Side-chain changes in a minibinder against an SCP2 domain

The target was an SCP2 domain-containing protein from Chloroflexota.

Target sequence: MPTFETAEDMQDVLRAMAELIQADAALLQASKGKNLTISYEFPDLDVFFYTNFLDGSVEAGLDEWEDADIQLTMDSDIFDGMFTGRVNAAKAAMKGELAFSGNVASAMRLQGLMDDFKRLYLQAKG

Starting minibinder sequence: MAPISRRRRREILDRAERLVRRLMREYGVSENSVFAIALISYQQLEEVLDDLLERGLLTEEEAEEILREFEERFERVVREARAAQ

The predicted pose of the binder on its target:
């Protein structure tokens, strides 16, 4: 049974996550002095998601975002696994379950945000 | 508070860089491999720095400086490894 049955099911969770990300005090503090754009594509459901850290502000949403520093492509179940702790992102990338494109040094900045993203994703799922 | 010694700082960064080079020899330097290696090596460096912070042997500012320098070293190592193919 797939984690998300429809695009709308995933989009509802991602909208909740985006609201949490934009309001989170820890992420707002972490965004100071940082410019990092991250885009996600989920081809199994044709869903998009982005999170952008723009020197003291954090923006997230479901629009397609072009030319992000970090561009990630994965099926929706891989995303759920990564942000619930079921799937290791590095292993997924080595197995081809996650495709990365973009600035390599930026990937390290994403690693520093992973615990916050996991916390907020779990809250968004309820 | 006394700053971390220049020698200890260098040793931390050199060890982190050796891990990166070892992983690149094992897994290659495709975009996905380099992404995975970045996540692994950064997490391991963070664990070392967190231990030093907890023991009072490093400040938050010094830890951020070390992480920033590691990012620069990582880019250089990737560039070197790809050029050698």
């Amino acid at each position: 049974m797939p984690t998300f049955e429809t695009a709308e099911d995933m989009q509802d969770v991602l909208r909740a996550m985006a609201e949490l990300i934009q309001a989170d005090a820890a992420l707002l503090q972490a965004s100071k002095g940082k410019n990092l754009t991250i885009s996600y594509e989920f081809p199994d459901l044709d869903v998009f998601f982005y999170t952008n850290f723009l020197d003291g502000s954090v923006e997230a949403g479901l629009d397609e975002w072009e030319d992000a520093d970090i561009q990630l492509t994965m099926d929706s179940d891989i995303f759920d696994g990564m942000f619930t702790g079921r799937v290791n992102a590095a292993k997924a990338a080595m197995k081809g379950e996650l495709a990365f494109s973009g600035n390599v040094a930026s990937a390290m900045r994403l690693q520093g945000l992973m615990d916050d993203f996991k916390r907020l994703y779990l809250q968004a799922k309820g | 508070m006394a700053p971390i010694s220049r020698r200890r700082r260098r040793e931390i960064l050199d060890r982190a860089e050796r891990l990166v080079r070892r992983l690149m020899r094992e897994y290659g330097v495709s975009e996905n491999s380099v992404f995975a290696i970045a996540l692994i090596s950064y997490q391991q460096l963070e664990e070392v720095l967190d231990d030093l912070l907890e023991r009072g042997l490093l400040t938050e500012e010094e830890a951020e400086e070390i992480l920033r320098e590691f990012e620069e070293r990582f880019e250089r190592v990737v560039r070197e490894a790809r050029a050698a193919q």

All structures and effects on binding described here came from computation, and none was measured in an experiment.

When introduced together into the binder, leucine in place of Ala38 and isoleucine in place of Phe70 were predicted to impair binding severely. Both original residues, one on helix 2 and one on helix 3, had rested against the target's Met108. The mutant had no reliable bound arrangement, so its contacts could not be read. Leucine may have crowded a space suited to a small residue, but the two mutations were not separated.

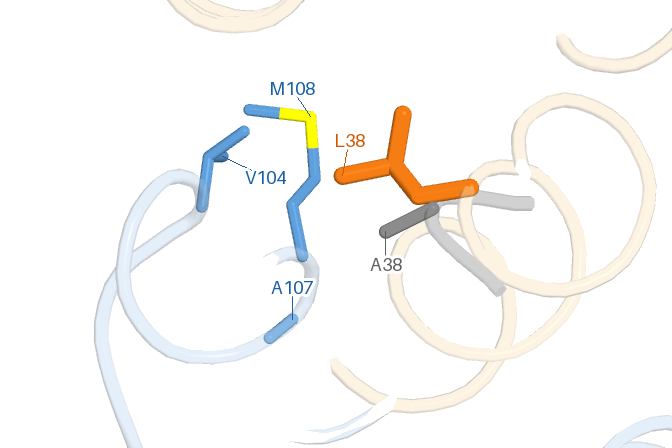
Leucine in place of binder Ala38 near target Val104, Ala107 and Met108, with the old side chain gray, the new one orange and target residues blue. Only one of the repeated predictions is pictured each time, with dashes for its possible hydrogen bonds; the discussion ignores those that don't recur across predictions.

The computed consequence of tyrosine in place of Asn32 and valine in place of Phe70 was roughly preserved binding, though in a different orientation. Binder Asn32 had hydrogen-bonded to the target backbone at Ala93, Leu98 and Phe100. Tyrosine instead lay against target Gln111, Met114 and Asp115, hydrogen-bonding to the aspartate, while Val70 only grazed Met94. The new contacts may have offset those lost, but the starting design remained the parent sequence.

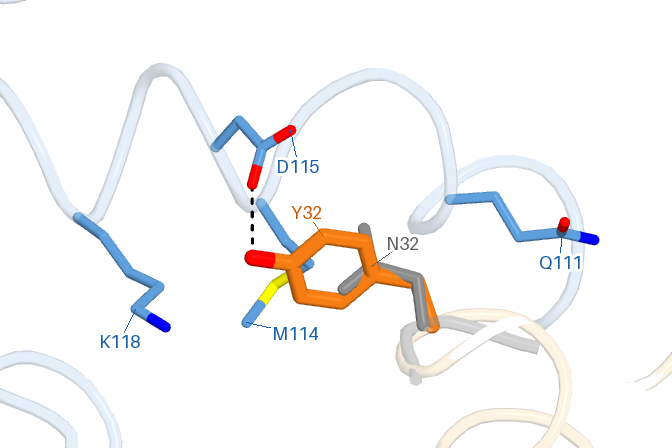
Tyrosine in place of Asn32, with the old binder overlaid on the new pose, near target Gln111, Met114, Asp115 and Lys118.

With tyrosine in place of Glu46 and aspartate in place of Glu75, the design was expected to be a much looser partner. The binder shifted on the target. Glu46 had only brushed target Gln111 and Gly112, and tyrosine found no lasting contact. Glu75 had lain against target Ala105, which aspartate, one carbon shorter, scarcely reached. Lost reach was a plausible cause, although the tyrosine could also have contributed.

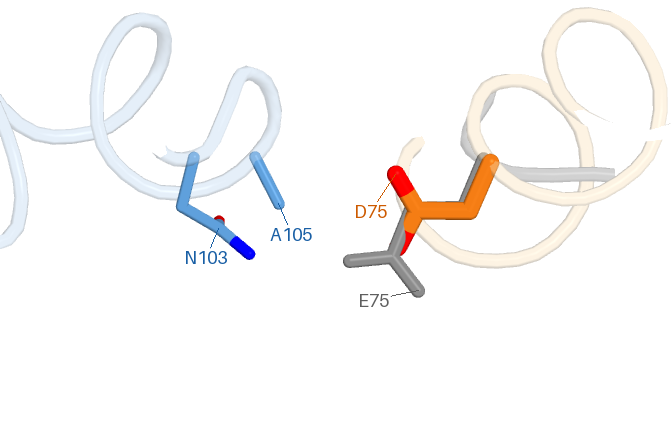
Aspartate in place of Glu75, near target Asn103 and Ala105.

A design with aspartate in place of Gln43 and leucine in place of Phe70 was flagged as probably tighter than the parent sequence. Each new residue kept its predecessor's partner, Asp43 against target Gln111 and Leu70 against Met108. Elsewhere, binder Ala38 gained contact with Ala107, and Tyr42 with Gly112. The smaller side chains may have let helix 2 settle closer. Both mutations entered the parent sequence.

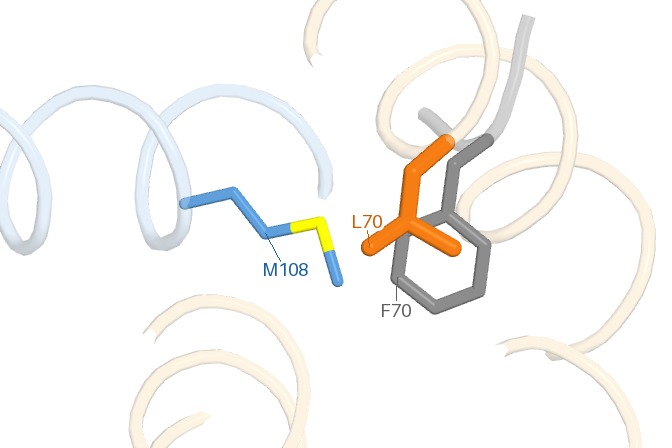
Leucine in place of Phe70, beside target Met108.

Introduced alone, glycine in place of Ala38 was predicted to impair binding. Alanine's methyl group had fitted against target Ala107 and Met108, and glycine, which has no side chain, hardly met either. Binder Glu71 also lost its packing against Met108, although Asp43 gained a hydrogen bond to Gln111. In this sequence, the thinner packing around Met108 apparently outweighed that gain, and alanine was retained.

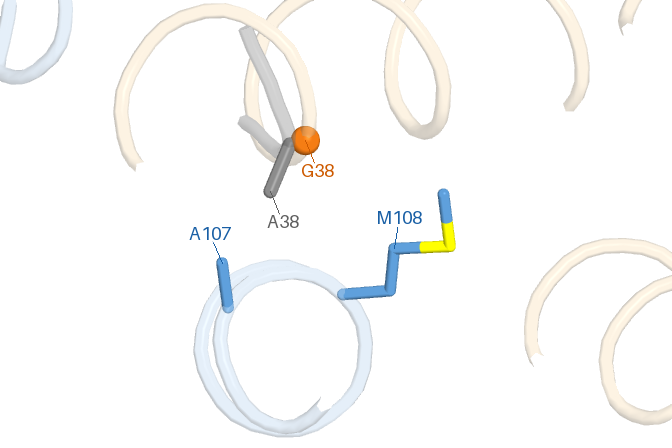
Glycine in place of Ala38, near target Ala107 and Met108.

The modelled consequence of aspartate in place of Glu31 and glutamate in place of Leu57 was strengthened binding. Binder residue 31 lay against target Phe100 before and after, keeping its negative charge on a shorter side chain. Residue 57, in a loop, had no persistent target contact in either form, and binder Tyr42 lost its contact with Gly112. These contacts did not explain the gain. Both mutations were carried forward.

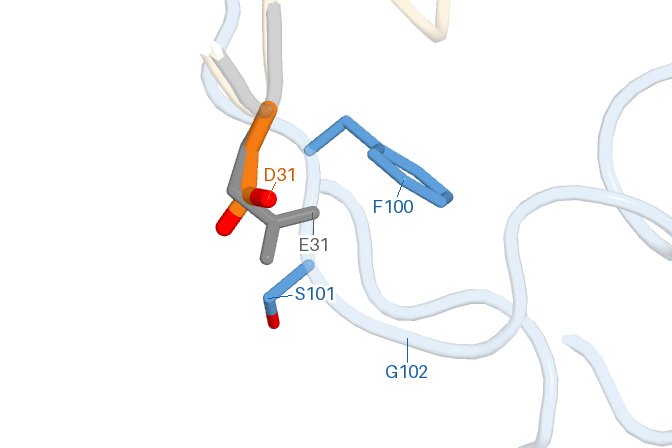
Aspartate in place of Glu31, near target Phe100, Ser101 and Gly102.

If tyrosine was put in place of Asp31 and histidine in place of Asp43, the expected result was a far looser complex. The partners were unchanged, with binder residue 31 against target Phe100 and residue 43 against Gln111. Each mutation exchanged a small acidic group for a larger ring, so added bulk or lost charge may have mattered, but the contacts alone did not account for the decline.

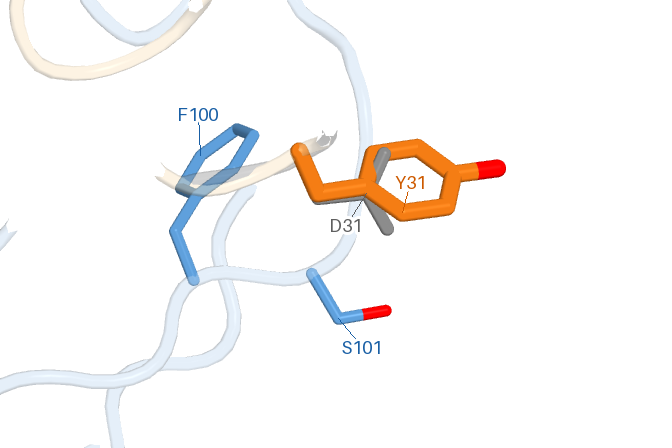
Tyrosine in place of Asp31, near target Phe100 and Ser101.

Valine in place of Leu39, with leucine in place of Phe74, marked a design as probably tighter than the parent sequence. Val39 kept target Ala90 and Gln111 but gave up Ala89, and Leu74 covered Val104 and Met108 as phenylalanine had. Binder Phe35 picked up Ala89 while leaving Ala107 and Leu110, and Tyr42 regained Gly112. Asp43 was now hydrogen-bonded to Gln111 without packing on it, and Glu46 came near the like-charged target Asp115. Trimming two hydrophobic residues may have eased the fit, and both mutations were kept.

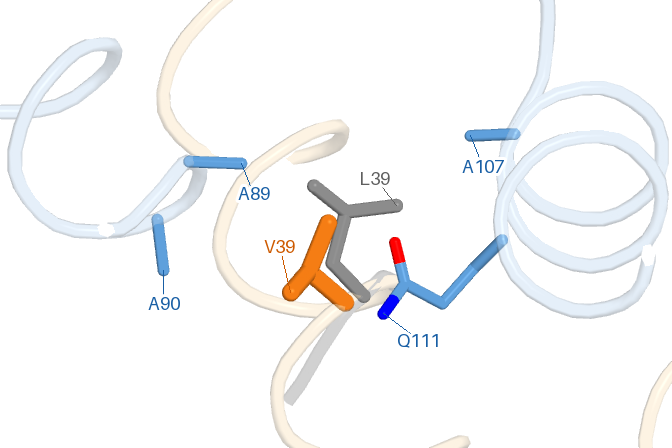
Valine in place of Leu39, near target Ala89, Ala90, Ala107 and Gln111.

When introduced into this binder, tryptophans in place of both Asn32 and Ala36 were predicted to impair binding greatly. The binder docked differently. Trp32 abandoned asparagine's backbone hydrogen bonds at target Ala93, Leu98 and Phe100 for others at Ala107 and Leu110. Trp36 left Ala90 and Met94 for a hydrophobic patch including target Ile70, Leu72 and Val104. The two large rings probably could not fit the original arrangement, and their extensive new contacts did not compensate.

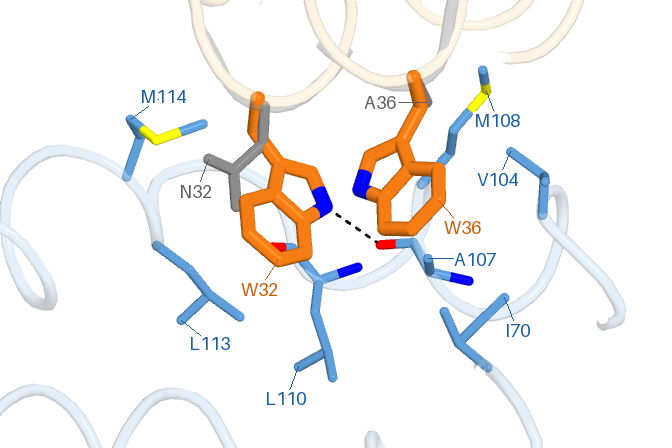
Tryptophans in place of Asn32 and Ala36, with the old binder overlaid on the new pose, near target Ile70, Val104, Ala107, Met108, Leu110, Leu113 and Met114.

The computed consequence of leucines in place of both Phe35 and Asp43 was greatly weakened binding. Binder Phe35 had spanned target Leu72, Ala89, Ala93, Leu98 and Phe100, whereas leucine no longer reached Leu72 or Ala89. Leu43 could not hydrogen-bond to Gln111 and made only glancing contact. The design thus left a hydrophobic pocket less well filled and lost a polar link, either of which could have been costly.

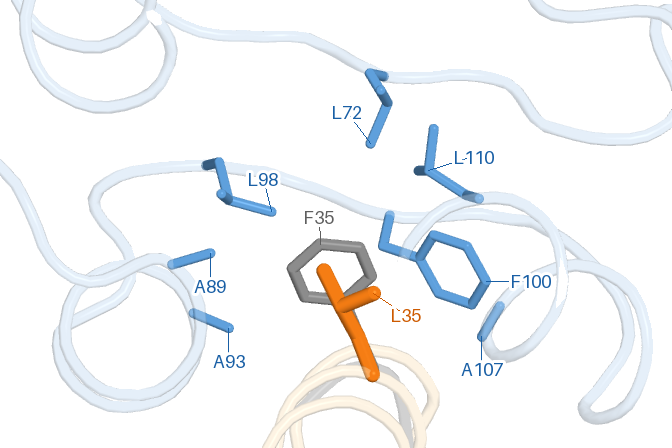
Leucine in place of Phe35, among target Leu72, Ala89, Ala93, Leu98, Phe100, Ala107 and Leu110.

Engineered with threonine in place of Asp43 and alanine in place of Glu75, the binder was expected to be a much looser partner. Threonine, despite its hydroxyl group, did not keep the hydrogen bond to target Gln111. Glu75 had hydrogen-bonded to target Asn103 and lain along Val104 and Ala105, and alanine held none of these contacts. As with aspartate earlier, a shorter residue 75 accompanied a large decline, though again alongside another mutation.

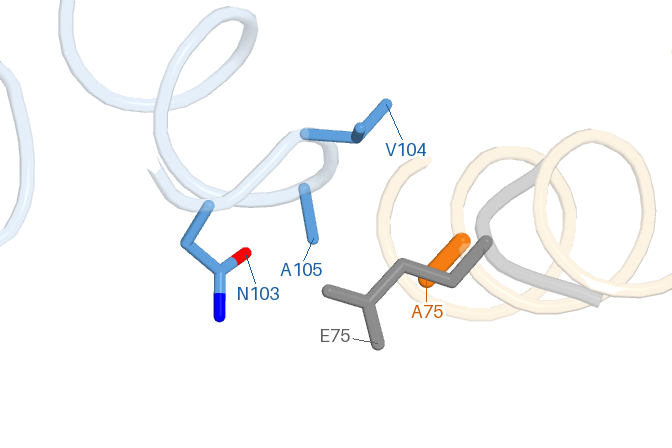
Alanine in place of Glu75, near target Asn103, Val104 and Ala105.

Alanine in place of Ile12, with asparagine in place of Asp31, was flagged as probably looser than the parent sequence. Binder residue 12, on helix 1, had no regular contact with the target in either form. Asn31 stayed against target Phe100, and Ala38 even gained contact with Val104. The interface offered no clear explanation, although removing isoleucine's bulk might have disturbed the binder's own packing.

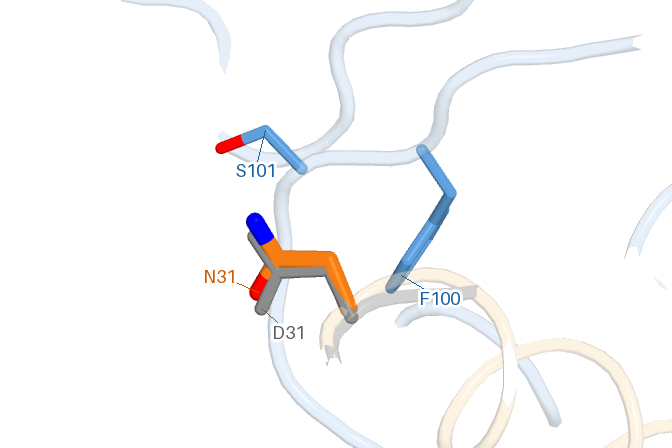
Asparagine in place of Asp31, near target Phe100 and Ser101.

On its own, isoleucine in place of Ala36 had essentially no predicted effect on binding. The larger side chain kept target Met94 and exchanged Ala90 for Ala93. Binder Glu75 gained a hydrogen bond to the Val104 backbone, while Asp31, Asn32 and Ile40 lost packing against Phe100, Ala93 and Ala90, respectively. The site seemed to accept moderate bulk at some expense to its neighbours, and alanine stayed.

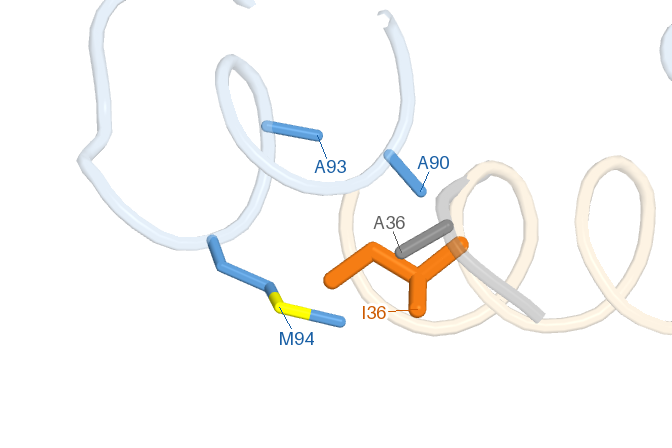
Isoleucine in place of Ala36, near target Ala90, Ala93 and Met94.

The modelled consequence of serine in place of Asp31 and glutamine in place of Glu46 was preserved binding. Ser31 still met target Phe100, and Glu75 gained a hydrogen bond to the Val104 backbone. Neutral Gln46 removed the like-charge pairing with target Asp115 but formed no stable contact. Unless the effects cancelled, neither negative charge mattered much. The parent sequence was unchanged.

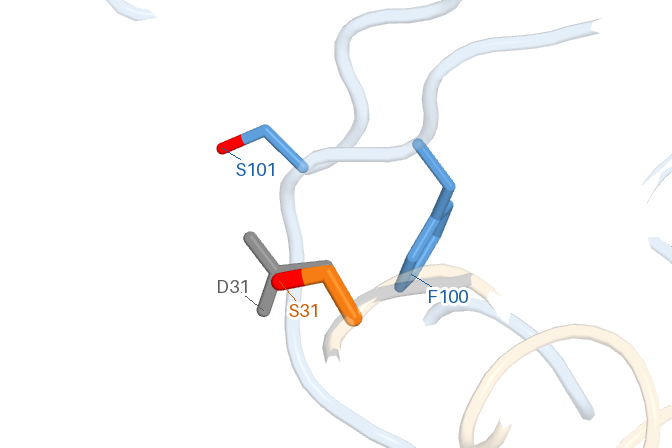
Serine in place of Asp31, near target Phe100 and Ser101.

When glycine was engineered in place of Ala38 in the current parent sequence, the design was expected to be a tighter partner. Glycine again gave up firm packing on target Ala107 and Met108, only skimming them and Val104. This time binder Val34 gained contact with Asn103 and Asp43 packed against Gln111, while Asp31 left Phe100. The mutation had been unfavorable before Asp31, Val39, Glu57 and Leu74 arrived, so its value evidently depended on context. Perhaps the smaller residues at 39 and 74 now let helix 2 use the freed space. Glycine was carried forward.

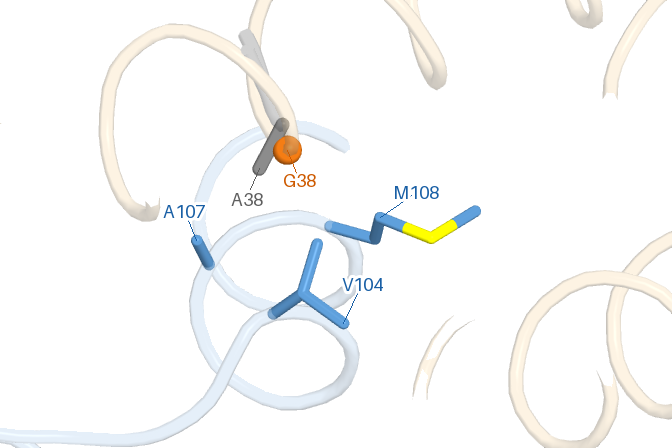
Glycine in place of Ala38, near target Val104, Ala107 and Met108.

Glutamate in place of Arg55 gave predicted binding that was probably indistinguishable from that of the parent sequence. Neither side chain at this helix 2 position engaged the target consistently, which likely explained why reversing the charge mattered so little. Arginine was retained.

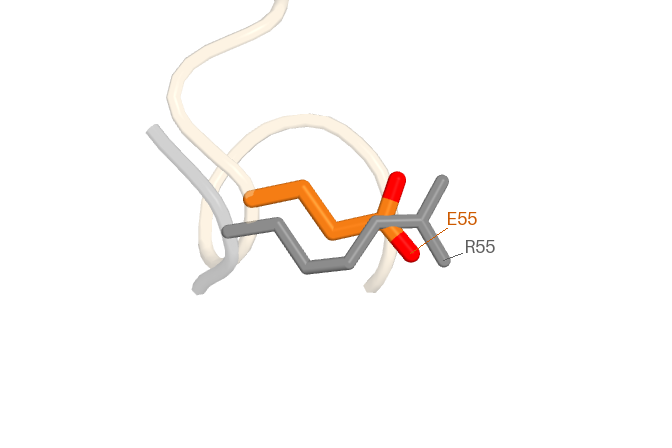
Glutamate in place of Arg55, with no target residue close enough to be drawn.

The best design therefore carried Asp31, Gly38, Val39, Asp43, Glu57, Leu70 and Leu74. Its interface was modelled with confidence, and its predicted binding was far better than that of the starting design.

Final minibinder sequence: MAPISRRRRREILDRAERLVRRLMREYGVSDNSVFAIGVISYDQLEEVLDDLLERGELTEEEAEEILRELEERLERVVREARAAQ

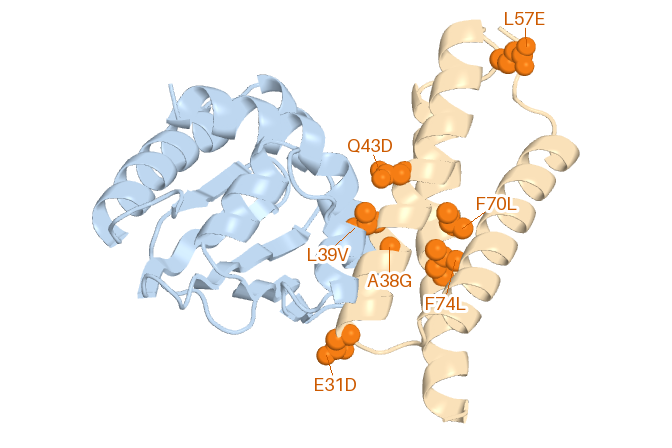
The final complex, with the target pale blue, the binder pale orange and side chains that differ from the start shown as orange spheres.

The predictions favored an interface carried by binder helices 2 and 3. On helix 2, they favored a large aromatic residue at 35 against target Ala89, Ala93, Leu98 and Phe100, and asparagine at 32 to hydrogen-bond to the neighbouring backbone. Aspartate at 43 suited target Gln111, with Tyr42 lying across Met108, Gln111 and Gly112. On helix 3, the favored design used long acidic side chains, with Glu75 reaching target Asn103 through Ala105 and Glu71 forming a salt bridge with Arg109.

Around these anchors, the predictions favored modest side chains: leucines at 70 and 74 against target Met108, valine at 39, alanine or isoleucine at 36, aspartate or serine at 31, and alanine or glycine at 38 according to context. They argued against leucine at 38, paired tryptophans at 32 and 36, shortening 35 or 75, and replacing Asp43 with histidine, leucine or threonine. All these warnings came from double mutations, so the cost of each single change remained an inference.